Fitting a nanobody to a helical AraC/XylS-type domain

How can a binder cover a patch of oily and aromatic side chains while accommodating the charged ones around it? That is the problem posed by this largely helical site on an HTH araC/xylS-type domain-containing protein from Pseudoalteromonas citrea. All structures and binding effects described here come from computer prediction, not laboratory measurement.

Target sequence: MCERTLIRRFHKHVGLSPSAYVRLARLEKTKFLLRSTTDNFDIISAHVGYQDANALNKQFKAQYGTSMVQWRRIG

Starting nanobody: QVQLQESGGGLVQPGGSLTLSCAASGYTHNIIVQGWFRQAPGKENEGVAAIITFNGDTTYADSVKGRFTISRDNAKDTVYLRMNSLKPEDTAIYYCASEAVNLATGKISGYWGQGTQVTVSS

In silico complex, binder last:
Amino acid sequence: MCERTLIRRFHKHVGLSPSAYVRLARLEKTKFLLRSTTDNFDIISAHVGYQDANALNKQFKAQYGTSMVQWRRIG
Amino acid sequence: QVQLQESGGGLVQPGGSLTLSCAASGYTHNIIVQGWFRQAPGKENEGVAAIITFNGDTTYADSVKGRFTISRDNAKDTVYLRMNSLKPEDTAIYYCASEAVNLATGKISGYWGQGTQVTVSS
């Protein structure tokens, strides 16, 4: 089975679009970096593929119900 | 660059159990989903079970629900498929599969093991 067919079948089986996987992967990495580093939010956003920290924070809040600042402080 | 190695296949009687293992190595940090596909002779590949690495959510094919359990050991980057109440129709080559993402580009890459044979026969 070629890679392209594997990716298509995997996403059909799991029920999440490729773009949803990418967004979730970026947000989960952000969550990790917020507590494992002291990097500022601009550095984190560039690392995870976001245009800027405000866009990342908006998506982060939508996903987890709390801001990046708040998540970092709790840990 | 992810390498997958399956193990645990074999011959088992109907009603029996097996546990398959899949060890991932290489650049495993960006693996976002791991799972199992199977291919029976003359049939297309079918998805069996999958687990999302960052939250542990699982999915199963209807034909294996209640009999098969997927789990993951995050510390070892190893995924398991515990198969109970095996039937002759479960006979297939079982392939471990994973997907990884390049965070900067958003490109998804798929990886596939060599396969391990499971034969359910009296």

Residues are numbered sequentially along each chain, without an antibody numbering scheme. Substitutions are always in the binder, and each mutant is built on and compared with the running best, initially the starting nanobody.

What does V33A+I52Y+F54Y do? In CDR1, V33 rests on target F10 and Y21; in CDR2, I52 meets target V14, and F54 meets L24 and E28. The mutant is predicted to weaken binding and is set aside. The tyrosines find other partners, but A33 no longer reaches target Y21, and binder T59 loses its hydrogen bond to target H13. No single substitution can be blamed.

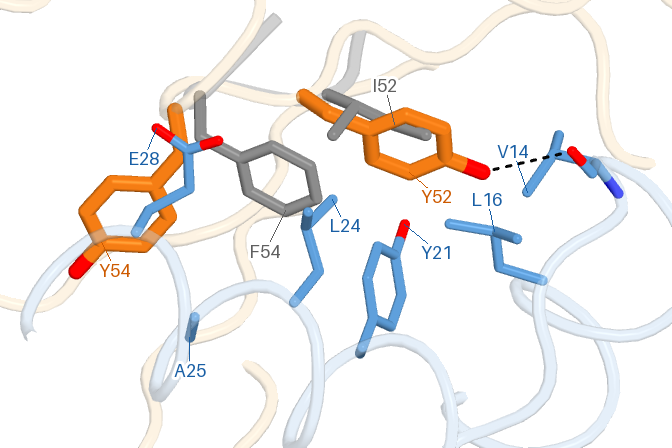
I52Y and F54Y near target V14, L16, Y21, L24, A25 and E28, with old side chains gray, new ones orange and target residues blue. Each close-up shows one of several predicted models, with close polar atoms joined by dashes; only those that persist from model to model count as bonds in the text.

What about E99L in CDR3, where the glutamate lies against target I7, F10 and H11 and hydrogen-bonds to H11? This substitution is predicted to strengthen binding, making it the running best. Leucine gives up the hydrogen bond but nestles among target L6, I7, F10 and Y21. Such nonpolar surroundings probably suit a hydrocarbon better than a carboxylate, which is costly to remove from water.

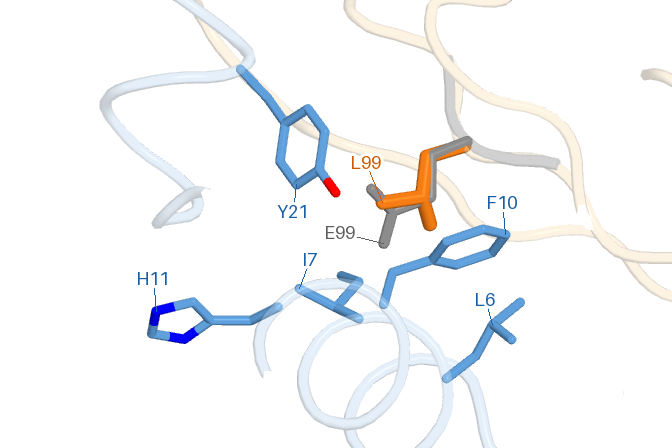
E99L with target L6, I7, F10, H11 and Y21.

How does A104R fare, given that this CDR3 alanine only grazes target R26 and G49? Predicted binding is essentially unchanged, so alanine stays. Arginine brushes the same residues and H47, apparently too loosely to matter.

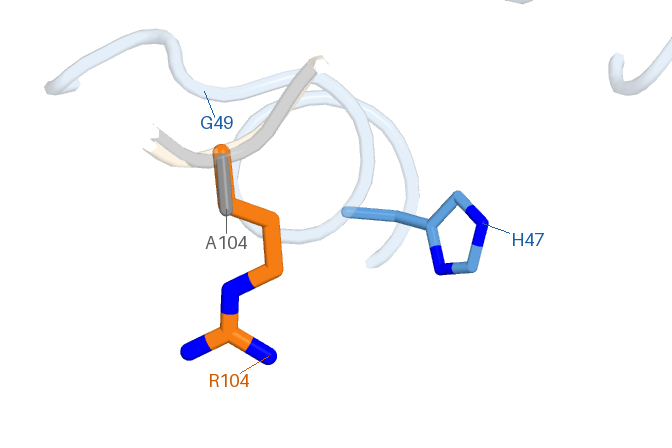
A104R beside target H47 and G49.

What follows from L99I, which exchanges the leucine among target L6, I7, F10 and Y21 for its isomer? Binding is predicted to weaken, and leucine is retained. Isoleucine keeps I7 and F10 but misses L6 and Y21. It branches closer to the backbone, so shape seems to count here as well as oiliness.

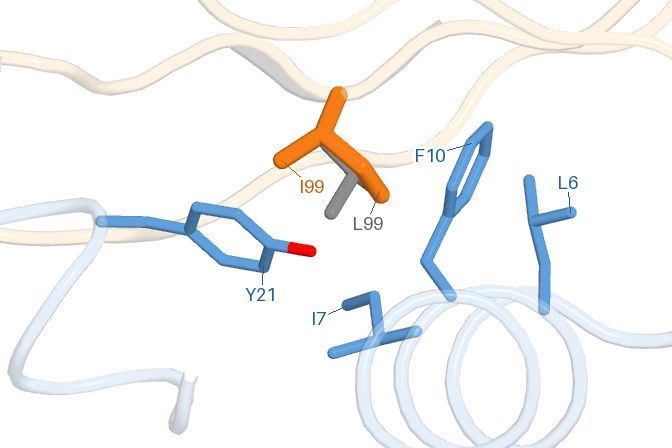
L99I with target L6, I7, F10 and Y21.

What is the effect of G35S+L103K+Y111L? G35 in CDR1 skims target F10, and Y111 in CDR3 skims L6. L103, also in CDR3, sits against target A25, R26, K29 and V48, with a backbone hydrogen bond to R26. The combination is predicted to weaken binding greatly and is dropped. The model cannot place this mutant reliably, so its contacts are unknown. A lysine beside target R26 and K29 might be repelled, but either other substitution could contribute.

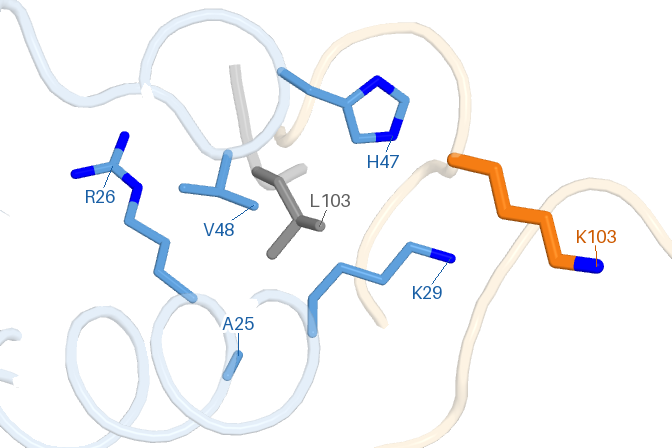
L103K laid onto the earlier design's pose, with target A25, R26, K29, H47 and V48.

Does T105S matter, at a CDR3 position in only faint contact with target R26? The prediction shows no real change in binding, and the running best stands. Serine is just as peripheral, although the backbone of binder A104 gains a hydrogen bond to target R26.

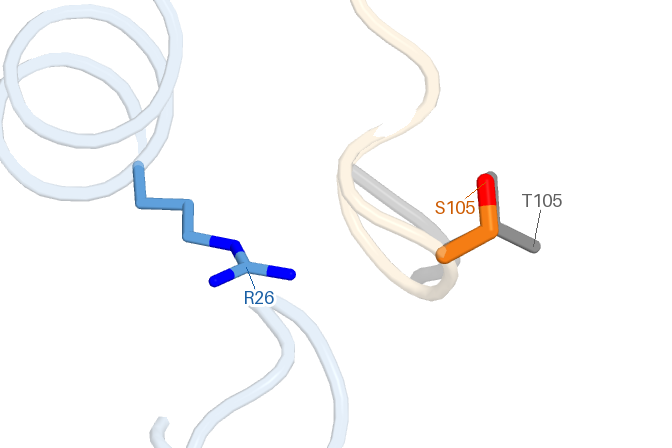
T105S next to target R26.

What happens with I32V+T105S+S109Y? I32 in CDR1 leans on target Y21 and A25, while in CDR3, T105 grazes target R26 and S109 grazes E3. Together they are predicted to strengthen binding, and all three enter the running best. V32 keeps Y21, the other two remain marginal, and the hydrogen bond from binder A104 reappears. T105S alone was neutral, which points toward the other substitutions or the combination, but the contacts offer no clear explanation.

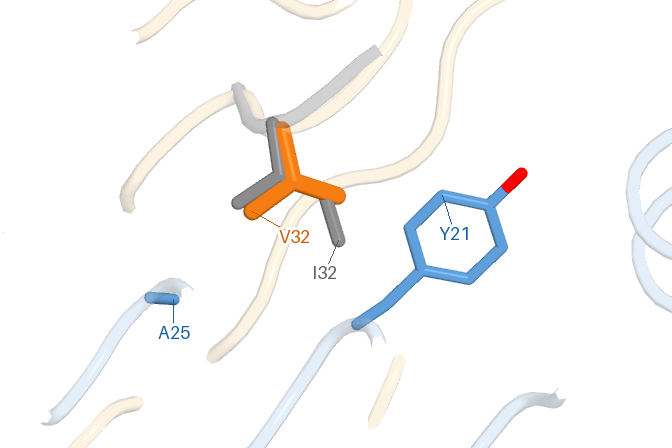
I32V with target Y21 and A25.

How about G106T+Y109K+G110S, all in CDR3? G106 lies lightly against target V22 and R26, Y109 skims E3, and the G110 backbone hydrogen-bonds to E3. Predicted binding weakens sharply, and the mutant is discarded. K109 forms a salt bridge with target E3, T106 meets V22 and S110 meets L6, but the backbone hydrogen bonds of binder positions 59, 103 and 110 disappear. Replacing two glycines may strain the loop.

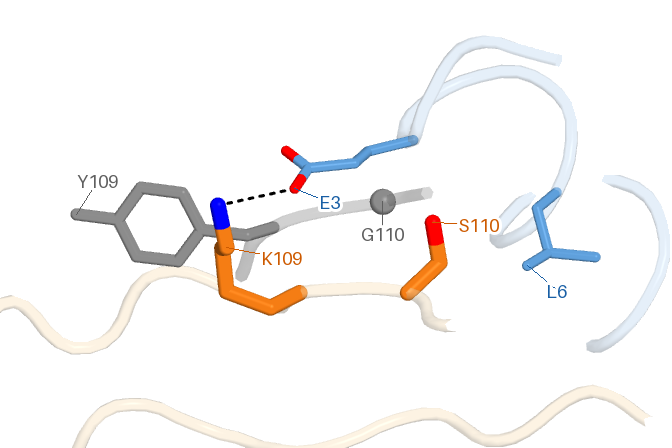
G110S and Y109K with target E3 and L6.

What does I108W do to a CDR3 position resting on target I7, P18 and V22? It is predicted to weaken binding substantially, so isoleucine remains. Tryptophan additionally reaches target H11 and Y21, yet binder V33 loses Y21 and binder T59 loses H13. The bulky ring probably displaces other parts of the interface.

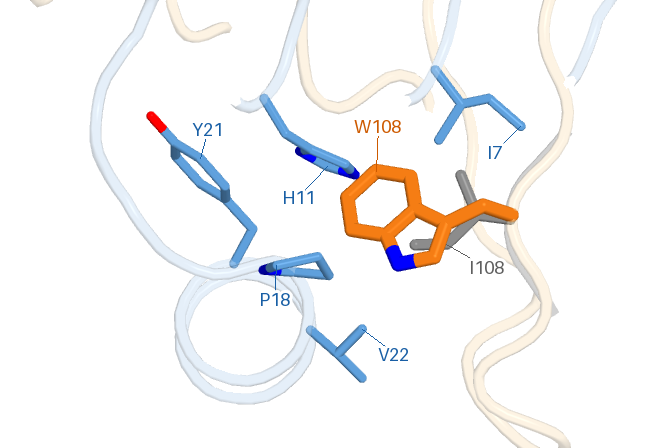
I108W among target I7, H11, P18, Y21 and V22.

And G106T alone, replacing the glycine that skims target V22 and R26? This is predicted to weaken binding and is not kept. Threonine presses against V22 while binder L103 loses target V48, suggesting a shifted loop. The drop is smaller than with G106T+Y109K+G110S, so the other substitutions likely added to that loss.

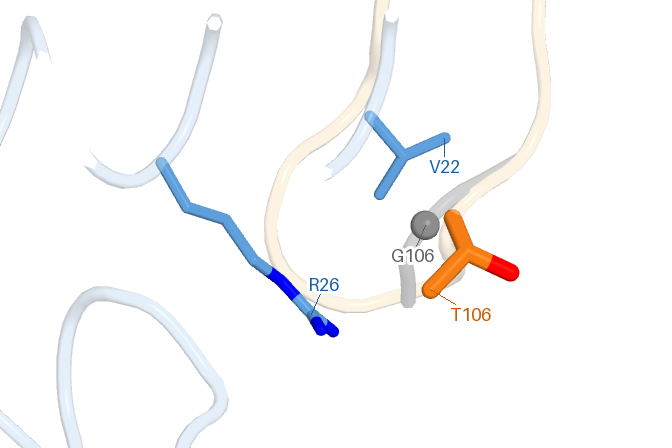
G106T near target V22 and R26.

What comes of A97L, where the CDR3 alanine touches target L6 and F10? A large weakening of binding is predicted, and alanine stays. Leucine has the same partners, but framework residues F37 and N45 lose their packing against target R9, despite a new salt bridge to it from binder E44. The space seems already filled by a methyl group.

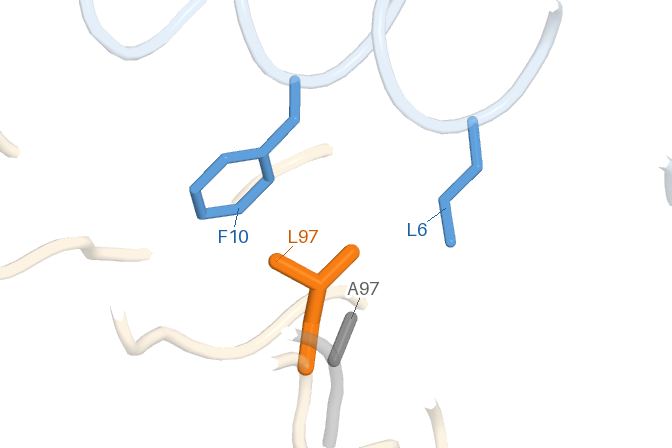
A97L against target L6 and F10.

Where does F54Y+S98G+G106D lead? F54 contacts target L24 and E28, S98 in CDR3 grazes L6 and F10, and G106 grazes V22 and R26. The trio is predicted to weaken binding severely and is rejected. Y54 hydrogen-bonds to target Q63 and D106 forms a salt bridge with R26, but binder L103 and A104 lose their backbone hydrogen bonds to R26. This fits a preference for glycine at 106, without isolating it.

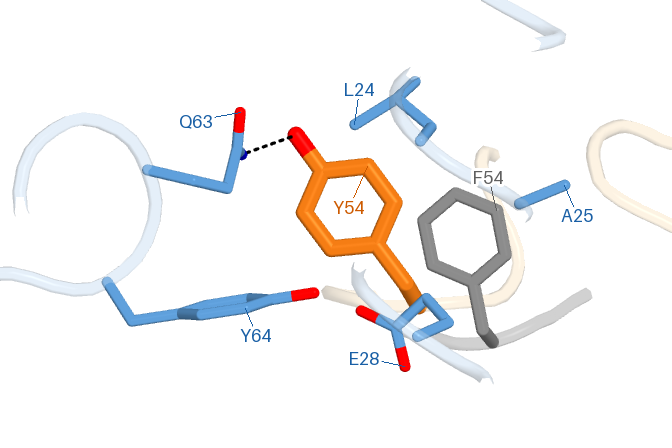
F54Y with target L24, A25, E28, Q63 and Y64.

What about V32T, which swaps the valine resting on target Y21 for a residue of similar shape? Binding is predicted to weaken, so valine is kept. Threonine only brushes target Y21 and A25. Its hydroxyl is probably a poorer partner for the aromatic ring than the methyl it replaces.

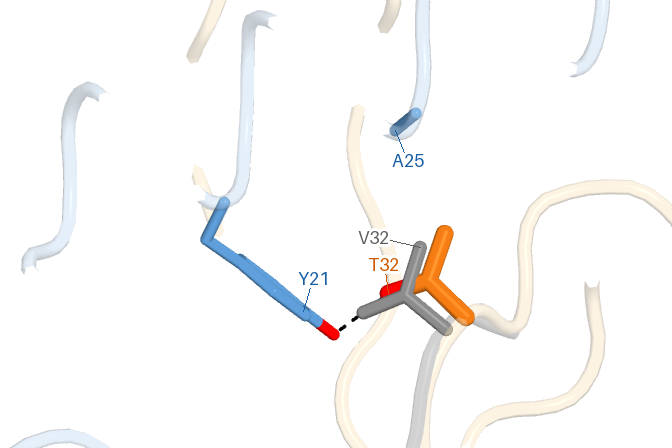
V32T beside target Y21 and A25.

How does G35Y turn out, starting from a glycine in light contact with target F10? The model predicts much weaker binding, and glycine remains. Tyrosine lies against F10, but binder F37 loses both R9 and F10 on the target. The new ring appears to crowd out an existing contact.

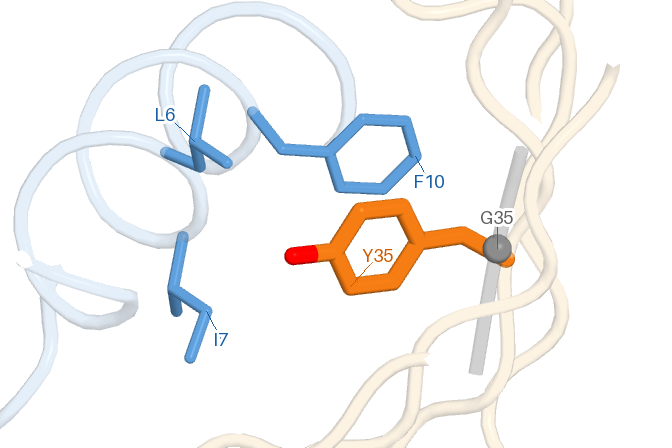
G35Y with target L6, I7 and F10.

What results from L99F+A104K+I108T? L99 contacts target L6, I7, F10 and Y21, the A104 backbone bonds to R26, and I108 contacts I7, P18 and V22. The set is predicted to weaken binding and is not adopted. K104 keeps the bond and reaches target H47, but F99 misses L6 and Y21, and T108 only skims P18 and V22. Poorer nonpolar packing at either position could be responsible.

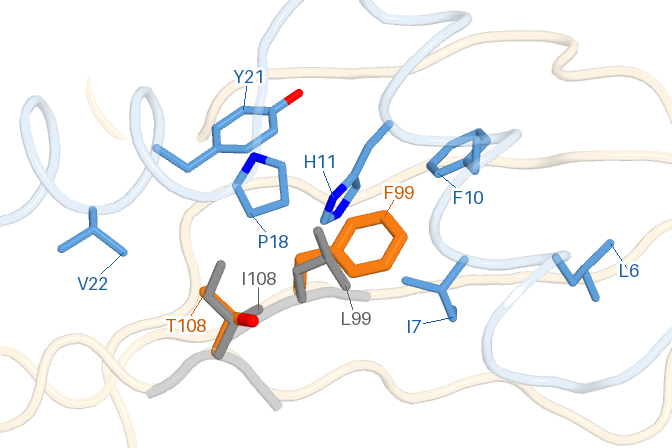
L99F and I108T with target L6, I7, F10, H11, P18, Y21 and V22.

What does A50G+S105N+Y109T do? All three old residues make light contacts: A50 in CDR2 with target F10, H13 and V14, S105 with R26, and Y109 with E3. Predicted binding weakens, and the running best is unchanged. G50 stays near only H13, and binder T59 loses its hold on that histidine. The contacts do not reveal which substitution is responsible.

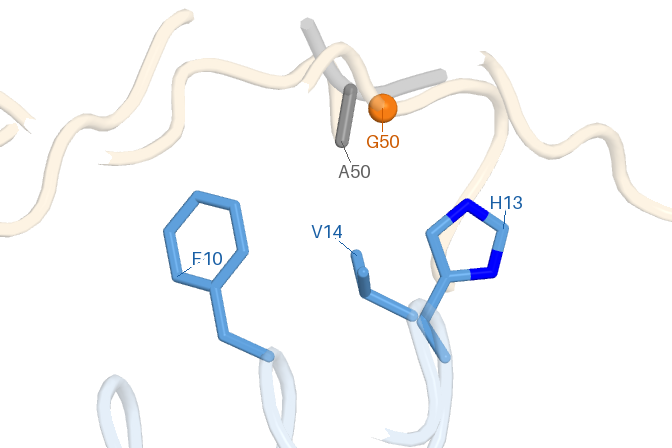
A50G near target F10, H13 and V14.

The best design overall carries I32V+E99L+T105S+S109Y. It is predicted to bind far more strongly than the starting nanobody, with a confidently modelled interface.

Final nanobody: QVQLQESGGGLVQPGGSLTLSCAASGYTHNIVVQGWFRQAPGKENEGVAAIITFNGDTTYADSVKGRFTISRDNAKDTVYLRMNSLKPEDTAIYYCASLAVNLASGKIYGYWGQGTQVTVSS

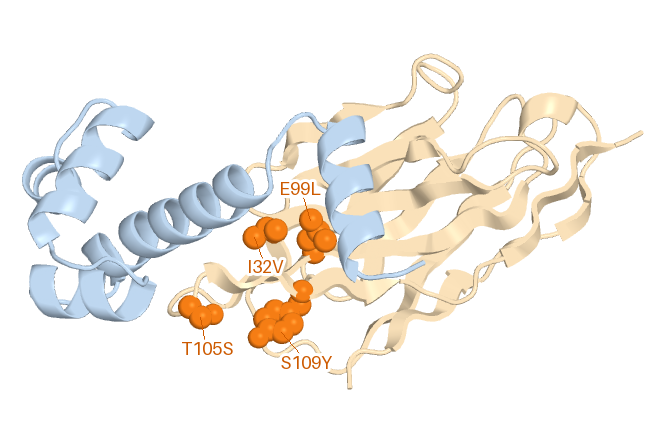
The final complex, with the target pale blue, the binder pale orange and side chains that differ from the start as orange spheres.

For this target, the predictions favor closely fitted nonpolar side chains over target L6, I7, F10, Y21 and V22. In the binder, that means leucine at 99, isoleucine at 108 and valine rather than threonine at 32, supported by V33, F37, V101 and W112. Binder F54 and L103 extend the interface across target L24 to K29, although neither was tested alone. Backbone hydrogen bonds join binder 103 and 104 to target R26, 110 to E3, and 59 to H13.

The predictions also favor keeping binder G35, A97 and G106 small, while 104 and 105 tolerate the individual changes tried. They disfavor a buried charge at 99, extra bulk at 35, 97 or 108, and new salt bridges that come at the expense of existing packing or backbone hydrogen bonds.